Student: The target is a LuxR family transcriptional regulator from Agromyces: MSSDRAIRVVVADDHDIFRAGMRALLAAETGVEVEGEASDGAGALAATLAARPDVLMLDVEMPGVPVLSTITRVLAESPGTRVVVVTMHRDRVLTDSLLTAGASTFISKFATSAELIAAVRMVAPSAEQRSAPQLAKSVLSPREREVMALISNGLSNEAISRKLSISISTVKRHNTHIYAKLGATSRTDAVRRAWTLGEFAEAGSSTNFARVA
The starting minibinder is: MKFLEKFNRKDYFPDPEEANKLIEKGRKIYKSRSPEEMFKLLDKALPKPSFAQLVYVVSFVLSE

Structure prediction before any mutation:
Amino acid sequence: MSSDRAIRVVVADDHDIFRAGMRALLAAETGVEVEGEASDGAGALAATLAARPDVLMLDVEMPGVPVLSTITRVLAESPGTRVVVVTMHRDRVLTDSLLTAGASTFISKFATSAELIAAVRMVAPSAEQRSAPQLAKSVLSPREREVMALISNGLSNEAISRKLSISISTVKRHNTHIYAKLGATSRTDAVRRAWTLGEFAEAGSSTNFARVA
Amino acid sequence: MKFLEKFNRKDYFPDPEEANKLIEKGRKIYKSRSPEEMFKLLDKALPKPSFAQLVYVVSFVLSE
Repeated sequence: MSSDRAIRVVVADDHDIFRAGMRALLAAETGVEVEGEASDGAGALAATLAARPDVLMLDVEMPGVPVLSTITRVLAESPGTRVVVVTMHRDRVLTDSLLTAGASTFISKFATSAELIAAVRMVAPSAEQRSAPQLAKSVLSPREREVMALISNGLSNEAISRKLSISISTVKRHNTHIYAKLGATSRTDAVRRAWTLGEFAEAGSSTNFARVA
Repeated sequence: MKFLEKFNRKDYFPDPEEANKLIEKGRKIYKSRSPEEMFKLLDKALPKPSFAQLVYVVSFVLSE
């Protein structure tokens, strides 16, 4: 048996029993894990950003923030997440709008459990994509991690610009996003926070940069 | 239960006999079972229930 990682799912539905049922049926599946739950659109976004799941199963009839806004923000802020829209009813105008906004598929709650699971497997990233070393719980994007690593090694913005073949202004933009995501107030603070948050939790040494042999 | 107040049984089960059979199965397994265990066991019923039908029956049995 390969060591493929599970498909990680967040379930968002404002009805407690629907949510419990979906969790139970997904959790019974080999290779699928429920990483979070939510009962409204704001909660769905928050749970998605916290878990960075492969799939968000999203009910269209939750109160509060419109589901279209939720989908748009999820796809912008967690681009590795696929959205499966789940509903009791089919409204062609609404479903077309949600698919146009980037939802991967639309499925009825009157589908069988097997059909719901098949939709999750169909839209999820491939097993190889899921099994790659992931920054799934990382707050930094892959490019931001590259920049953060060079910052940690002491490279100036000019040196980073040359090494990555991007403009200095682009490096500064990455720095701004990195500092905001880490809550950092300085370059030195960013390095410290990246270690604390596990952004550099490789090798396990506290002295990776100024090495005394 | 607010879920059941919004949705009639006939919306979930066009055939009332299928509803009665699944409800009776739910009643037989209800004791000492969590809702999660009820979902897993009822999902094995034949003919295969929809997810919405499972939710309806679990909600109904728990509300009795």

Tutor: All structures and outcomes here are computed predictions, untested by experiment.

Student: The first binder variant has tyrosine in place of Asp11, phenylalanine in place of Lys40, isoleucine in place of Phe51 and glutamine in place of Ala52. Phe51 nestles among target Phe18, Met22, Leu25 and Leu116, and Ala52 against target Lys109 and Phe110. Is this likely to harm binding?

Tutor: Yes, likely very harmful, so the start remains the working design. No reliable bound arrangement emerges. Disrupting that snug pair may be responsible, though no mutation is isolated.

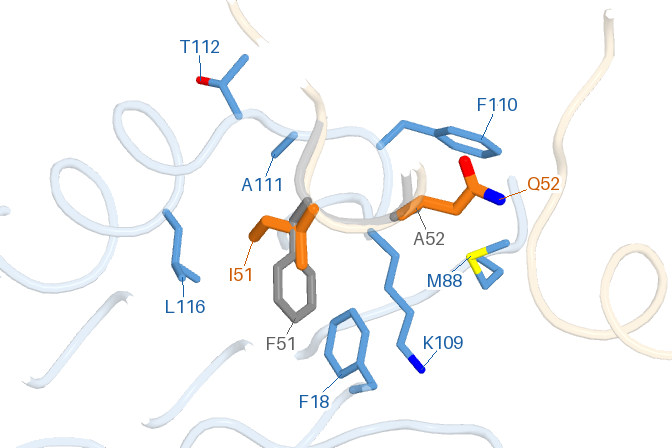
Isoleucine in place of Phe51 and glutamine in place of Ala52 near target Phe18 and Phe110, with old side chains gray, new ones orange and target residues blue. Dashes in these pictures mark polar contacts in a single prediction; only those that persist from model to model count as bonds in the text.

Student: Should I avoid tryptophan in place of Lys6, glutamine in place of Phe39 and Leu54, and valine in place of Ala52? Phe39 covers target Ile17 and Gly21; Leu54 grazes target Leu25.

Tutor: Yes, predicted binding drops sharply, with no convincing placement. The glutamines may sacrifice hydrophobic packing, and valine may crowd position 52.

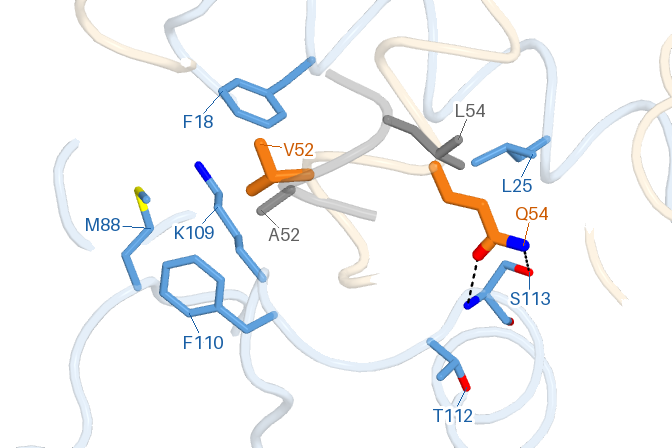
Valine in place of Ala52 and glutamine in place of Leu54, near target Phe110 and Leu25.

Student: Would a variant with methionine in place of Phe3, which meets target His15 and Phe18, plus tryptophan in place of Phe39 be predicted to bind weaker or stronger?

Tutor: Probably neither; predicted binding is roughly equal, so the mutations are not kept. Met3 meets target His15 and Ile17, while Trp39 keeps target Gly21 but loses Ile17. The shifts may offset each other.

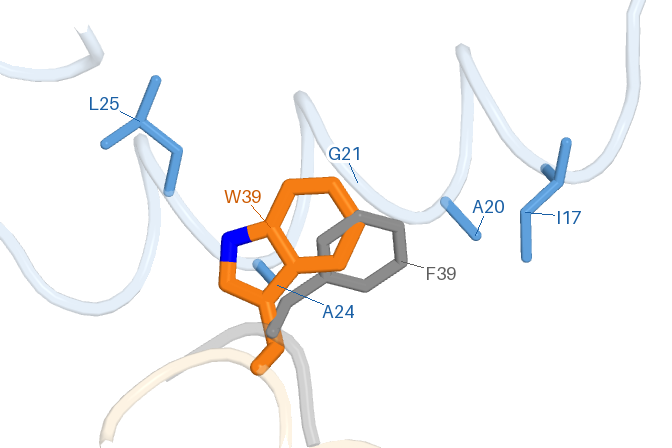
Tryptophan in place of Phe39, near target Ile17 and Gly21.

Student: What happens to binding with tyrosine in place of Phe3 and aspartate in place of Ser63, which has no lasting target contact?

Tutor: It likely goes up, and this becomes the working design. Tyr3 rests on target Ile17 and makes a backbone hydrogen bond to target His15. Asp63 stays uninvolved, so tyrosine seems the likelier contributor.

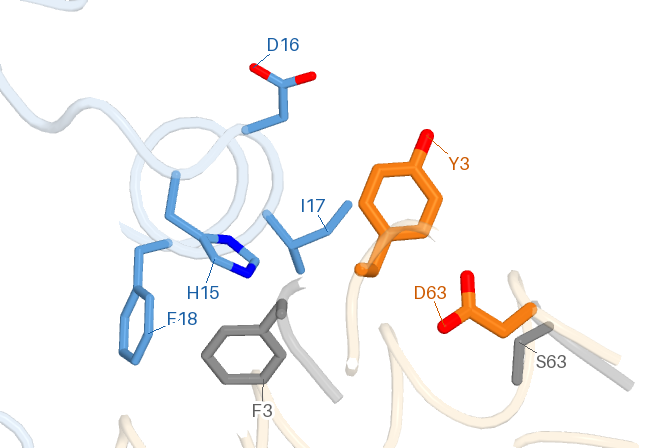
Tyrosine in place of Phe3 and aspartate in place of Ser63, with target His15 and Ile17.

Student: Next come methionine in place of Tyr3 and Ser59, aspartate in place of Phe7, and tyrosine in place of Val55. Phe7 contacts target His15 and Phe18, and Val55 target Ile17 and Phe18. Would ordering this give me a better binder?

Tutor: No, a worse one is predicted. Tyr55 and Met59 both reach target Ile17, but loop positions 3 and 7 largely disengage, perhaps for want of their rings.

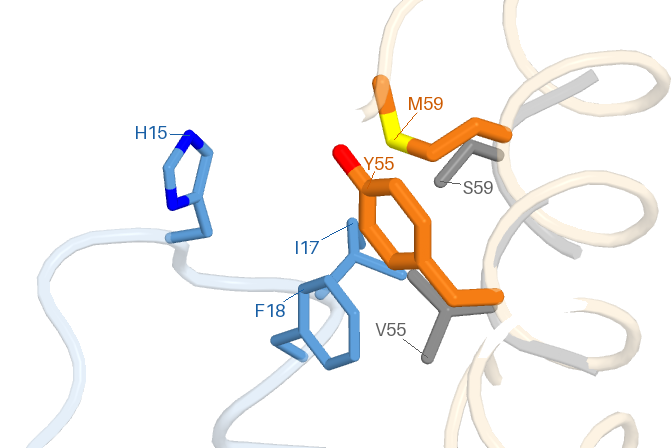
Tyrosine in place of Val55 and methionine in place of Ser59, near target Ile17 and Phe18.

Student: Is affinity expected to improve with lysine in place of Tyr30 and serine in place of Asp43? Only Asp43 engages the target, touching its Leu25 and hydrogen-bonding to its Ser113.

Tutor: No, predicted affinity is steady, and the working design stands. Ser43 only brushes those residues, suggesting the hydrogen bond is dispensable.

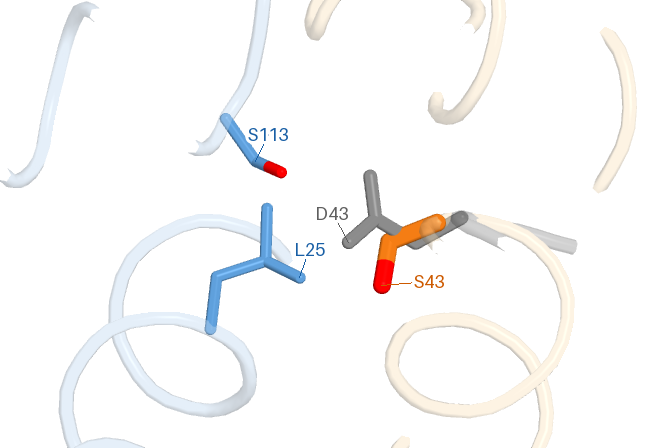
Serine in place of Asp43, near target Leu25 and Ser113.

Student: Consider tyrosine in place of Phe51, leucine in place of Ala52 and Val55, and alanine in place of Ser59, which skims target His15 and Ile17. Are these third-helix mutations likely to be harmful?

Tutor: Yes, likely severely. No dependable complex forms in the model. Tyrosine's hydroxyl may suit the greasy pocket poorly, or the leucines may not fit.

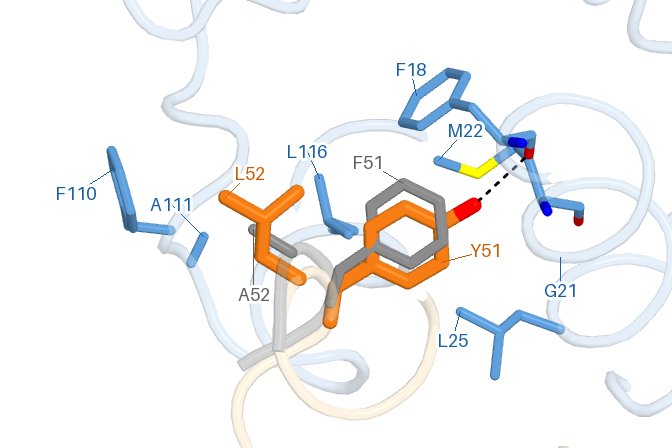
Tyrosine in place of Phe51 and leucine in place of Ala52, near target Met22 and Phe110.

Student: Should tyrosine in place of Lys40 with valine in place of Leu62 be avoided? Lys40 grazes target Ala24 and Ala28, and Leu62 target Ile17.

Tutor: Yes, modelled binding drops. Neither replacement holds a contact, and binder Tyr3 loses its hydrogen bond, though these small changes leave the cause unclear.

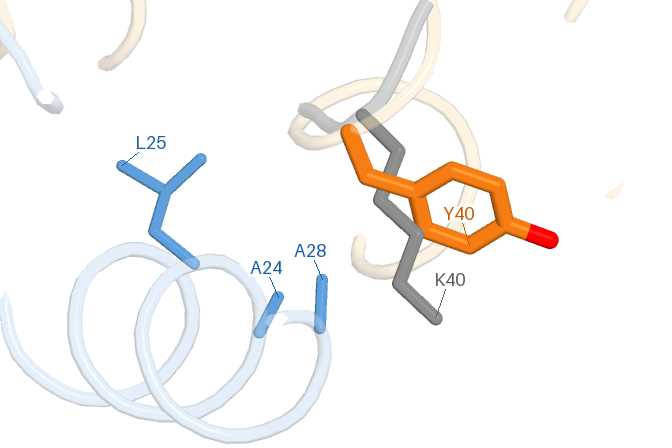
Tyrosine in place of Lys40, near target Ala24 and Ala28.

Student: Take lysine in place of Tyr30 and serine in place of Asp43 again, adding valine in place of both Lys40 and the noncontacting Pro35. Is predicted binding weaker or stronger?

Tutor: Stronger, most likely, and all four enter the working design. Val40 settles against target Ala28, and Val35 brushes target Ile17. The other pair was neutral alone, so the valines probably help, perhaps by matching this nonpolar surface.

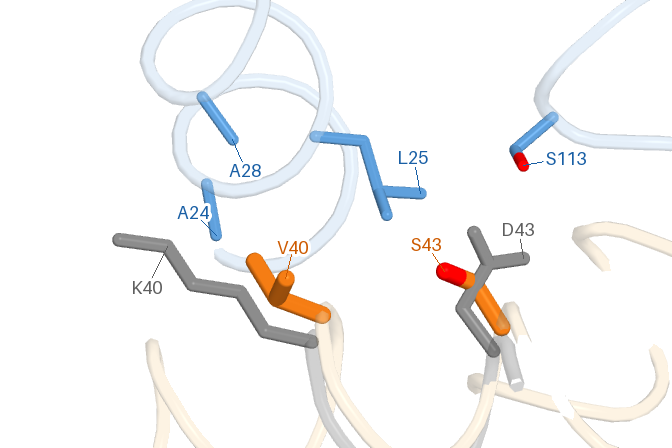
Valine in place of Lys40 and serine in place of Asp43, near target Ala28 and Ser113.

Student: What happens to binding with serine in place of Tyr3 and isoleucine in place of Val55? Both originals lean on target Ile17.

Tutor: It likely goes down. Ile55 keeps valine's partners while Ser3 loses contact, which points to the missing ring.

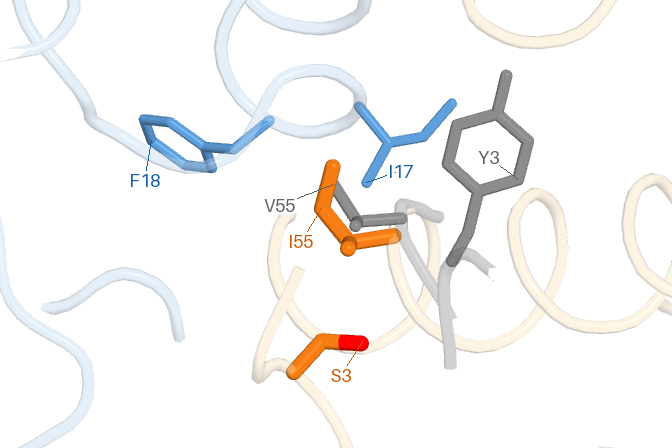
Isoleucine in place of Val55 and serine in place of Tyr3, with target Ile17 and Phe18.

Student: Would I get a better binder by ordering threonine in place of Lys48, serine in place of Pro49, glycine in place of Phe51 and tryptophan in place of Ala52? The first two originals skim target Thr112; Phe51 and Ala52 hydrogen-bond, backbone to backbone, with target Ala111 and Lys109 respectively.

Tutor: No, a far worse one is expected. Both bonds survive and Trp52 spreads onto target His15 and Phe18, but Gly51 loses all the ring's packing. Backbone bonds and neighboring bulk apparently cannot compensate.

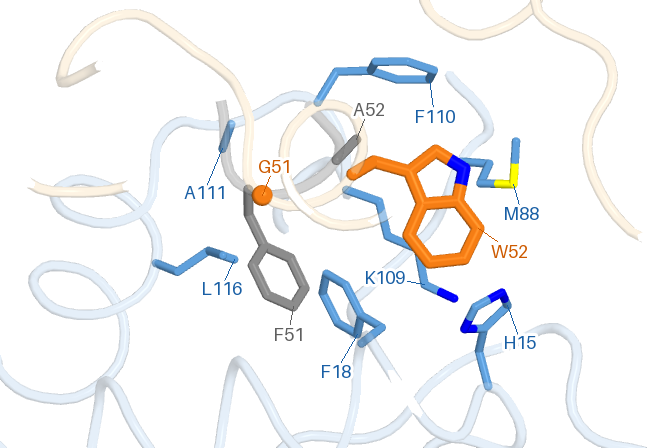
Glycine in place of Phe51 and tryptophan in place of Ala52, near target Phe18, Lys109 and Ala111.

Student: Does predicted affinity improve with leucine in place of Phe7, valine in place of Tyr12, tryptophan in place of Phe51 and glycine in place of Ala52? Tyr12 lies against target Met88 and Phe110.

Tutor: No, computed affinity drops steeply, leaving the binder's position uncertain. Tryptophan may overfill the pocket, while glycine may loosen the helix.

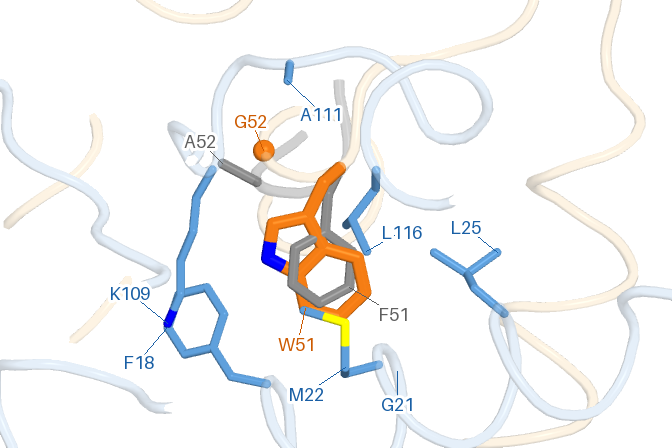
Tryptophan in place of Phe51 and glycine in place of Ala52, near target Met22 and Lys109.

Student: Is harm likely from leucine in place of Phe7, phenylalanine in place of Asp11, methionine in place of Ser50 and glutamine in place of Phe51? Ser50 contacts target Phe110, which Asp11 just reaches.

Tutor: Yes, great harm is likely, and no trustworthy binding geometry appears. Polar glutamine in a hydrophobic pocket is a plausible cause.

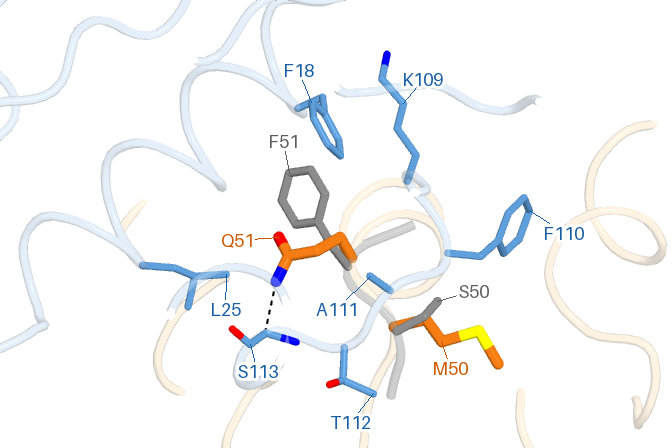
Glutamine in place of Phe51 and methionine in place of Ser50, near target Phe18 and Phe110.

Student: Should I avoid leucine in place of Phe7, glutamate in place of Pro14, leucine in place of Ala45 and alanine in place of Ser59? Phe7 grazes target His15 and Ser59 target Ile17; the others lack stable contacts.

Tutor: No, this boosts predicted binding and becomes the working design. Ala59 sits against target Ile17, Leu7 brushes target Phe18, and the others remain unengaged. Alanine may suit that hydrophobic neighbor better than serine, though credit cannot be separated.

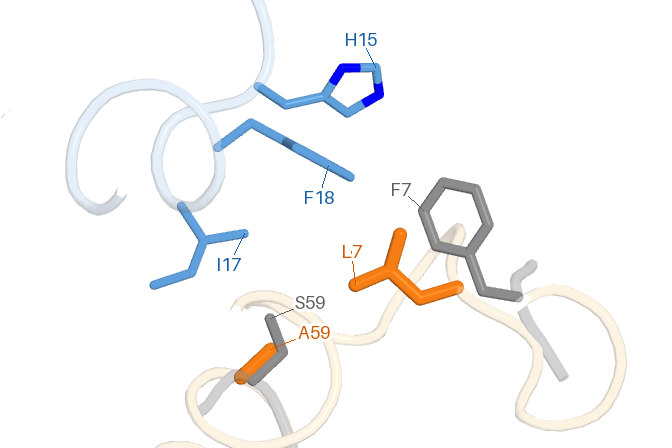
Leucine in place of Phe7 and alanine in place of Ser59, near target Ile17 and Phe18.

Student: Would modelled binding be weaker or stronger with lysine in place of Leu4, proline in place of Val35, asparagine in place of Ser43 and serine in place of Ala59? Of these, only Ala59 contacts the target firmly.

Tutor: Much weaker, most likely. Asn43 regains target Leu25 and the hydrogen bond to target Ser113, while Ser59 loosens from target Ile17. These contacts hardly explain so large a drop.

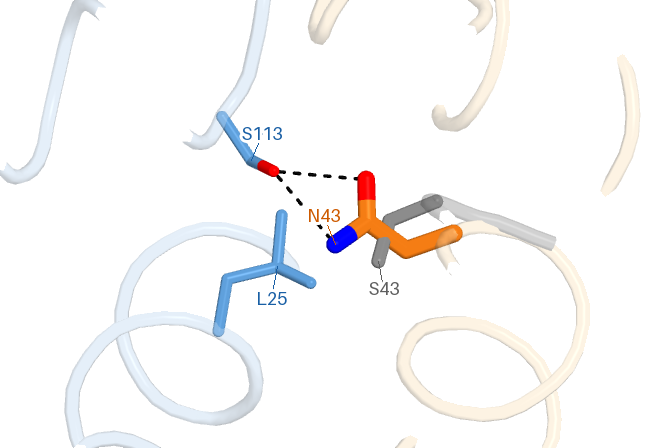
Asparagine in place of Ser43, near target Leu25 and Ser113.

Student: What happens to binding with isoleucine in place of Tyr3, on target Ile17, and leucine in place of Ala52, on target Lys109 and Phe110?

Tutor: It likely falls a long way. Those contacts persist and Leu52 adds target Phe18 and Met88, but binder Ala59 loses its packing on target Ile17. The extra bulk may nudge the helix out of position.

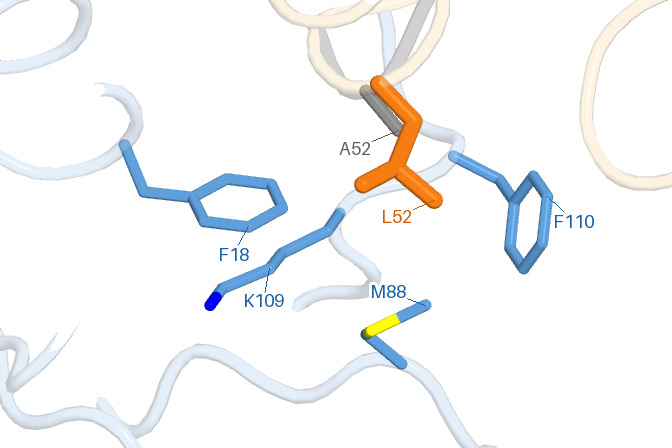
Leucine in place of Ala52, near target Phe18, Met88 and Phe110.

Student: Which design is best overall?

Tutor: The working design, predicted to bind far better than the start, carries Tyr3, Leu7, Glu14, Lys30, Val35, Val40, Ser43, Leu45, Ala59 and Asp63: MKYLEKLNRKDYFEDPEEANKLIEKGRKIKKSRSVEEMFVLLSKLLPKPSFAQLVYVVAFVLDE

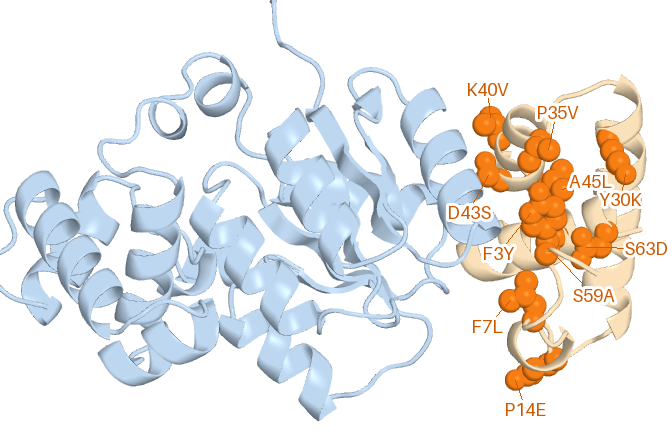
The final complex, with the target pale blue, the binder pale orange and mutated side chains as orange spheres.

Student: What does this target want from a binder?

Tutor: The predictions favor phenylalanine at binder position 51, filling the pocket around target Phe18, Met22, Leu25 and Leu116, and alanine at 52, both hydrogen-bonded to the target backbone. Every variant changing either fares far worse, though always alongside other mutations.

Around that anchor, they favor covering target Ile17 with aromatic Tyr3 and Phe39 and small, nonpolar Val55 and Ala59, with Tyr12 on target Met88 and Phe110 and compact Val40 on target Ala28. They discourage bulk at 52, polar replacements for these hydrophobic contacts, and counting on a hydrogen bond to target Ser113.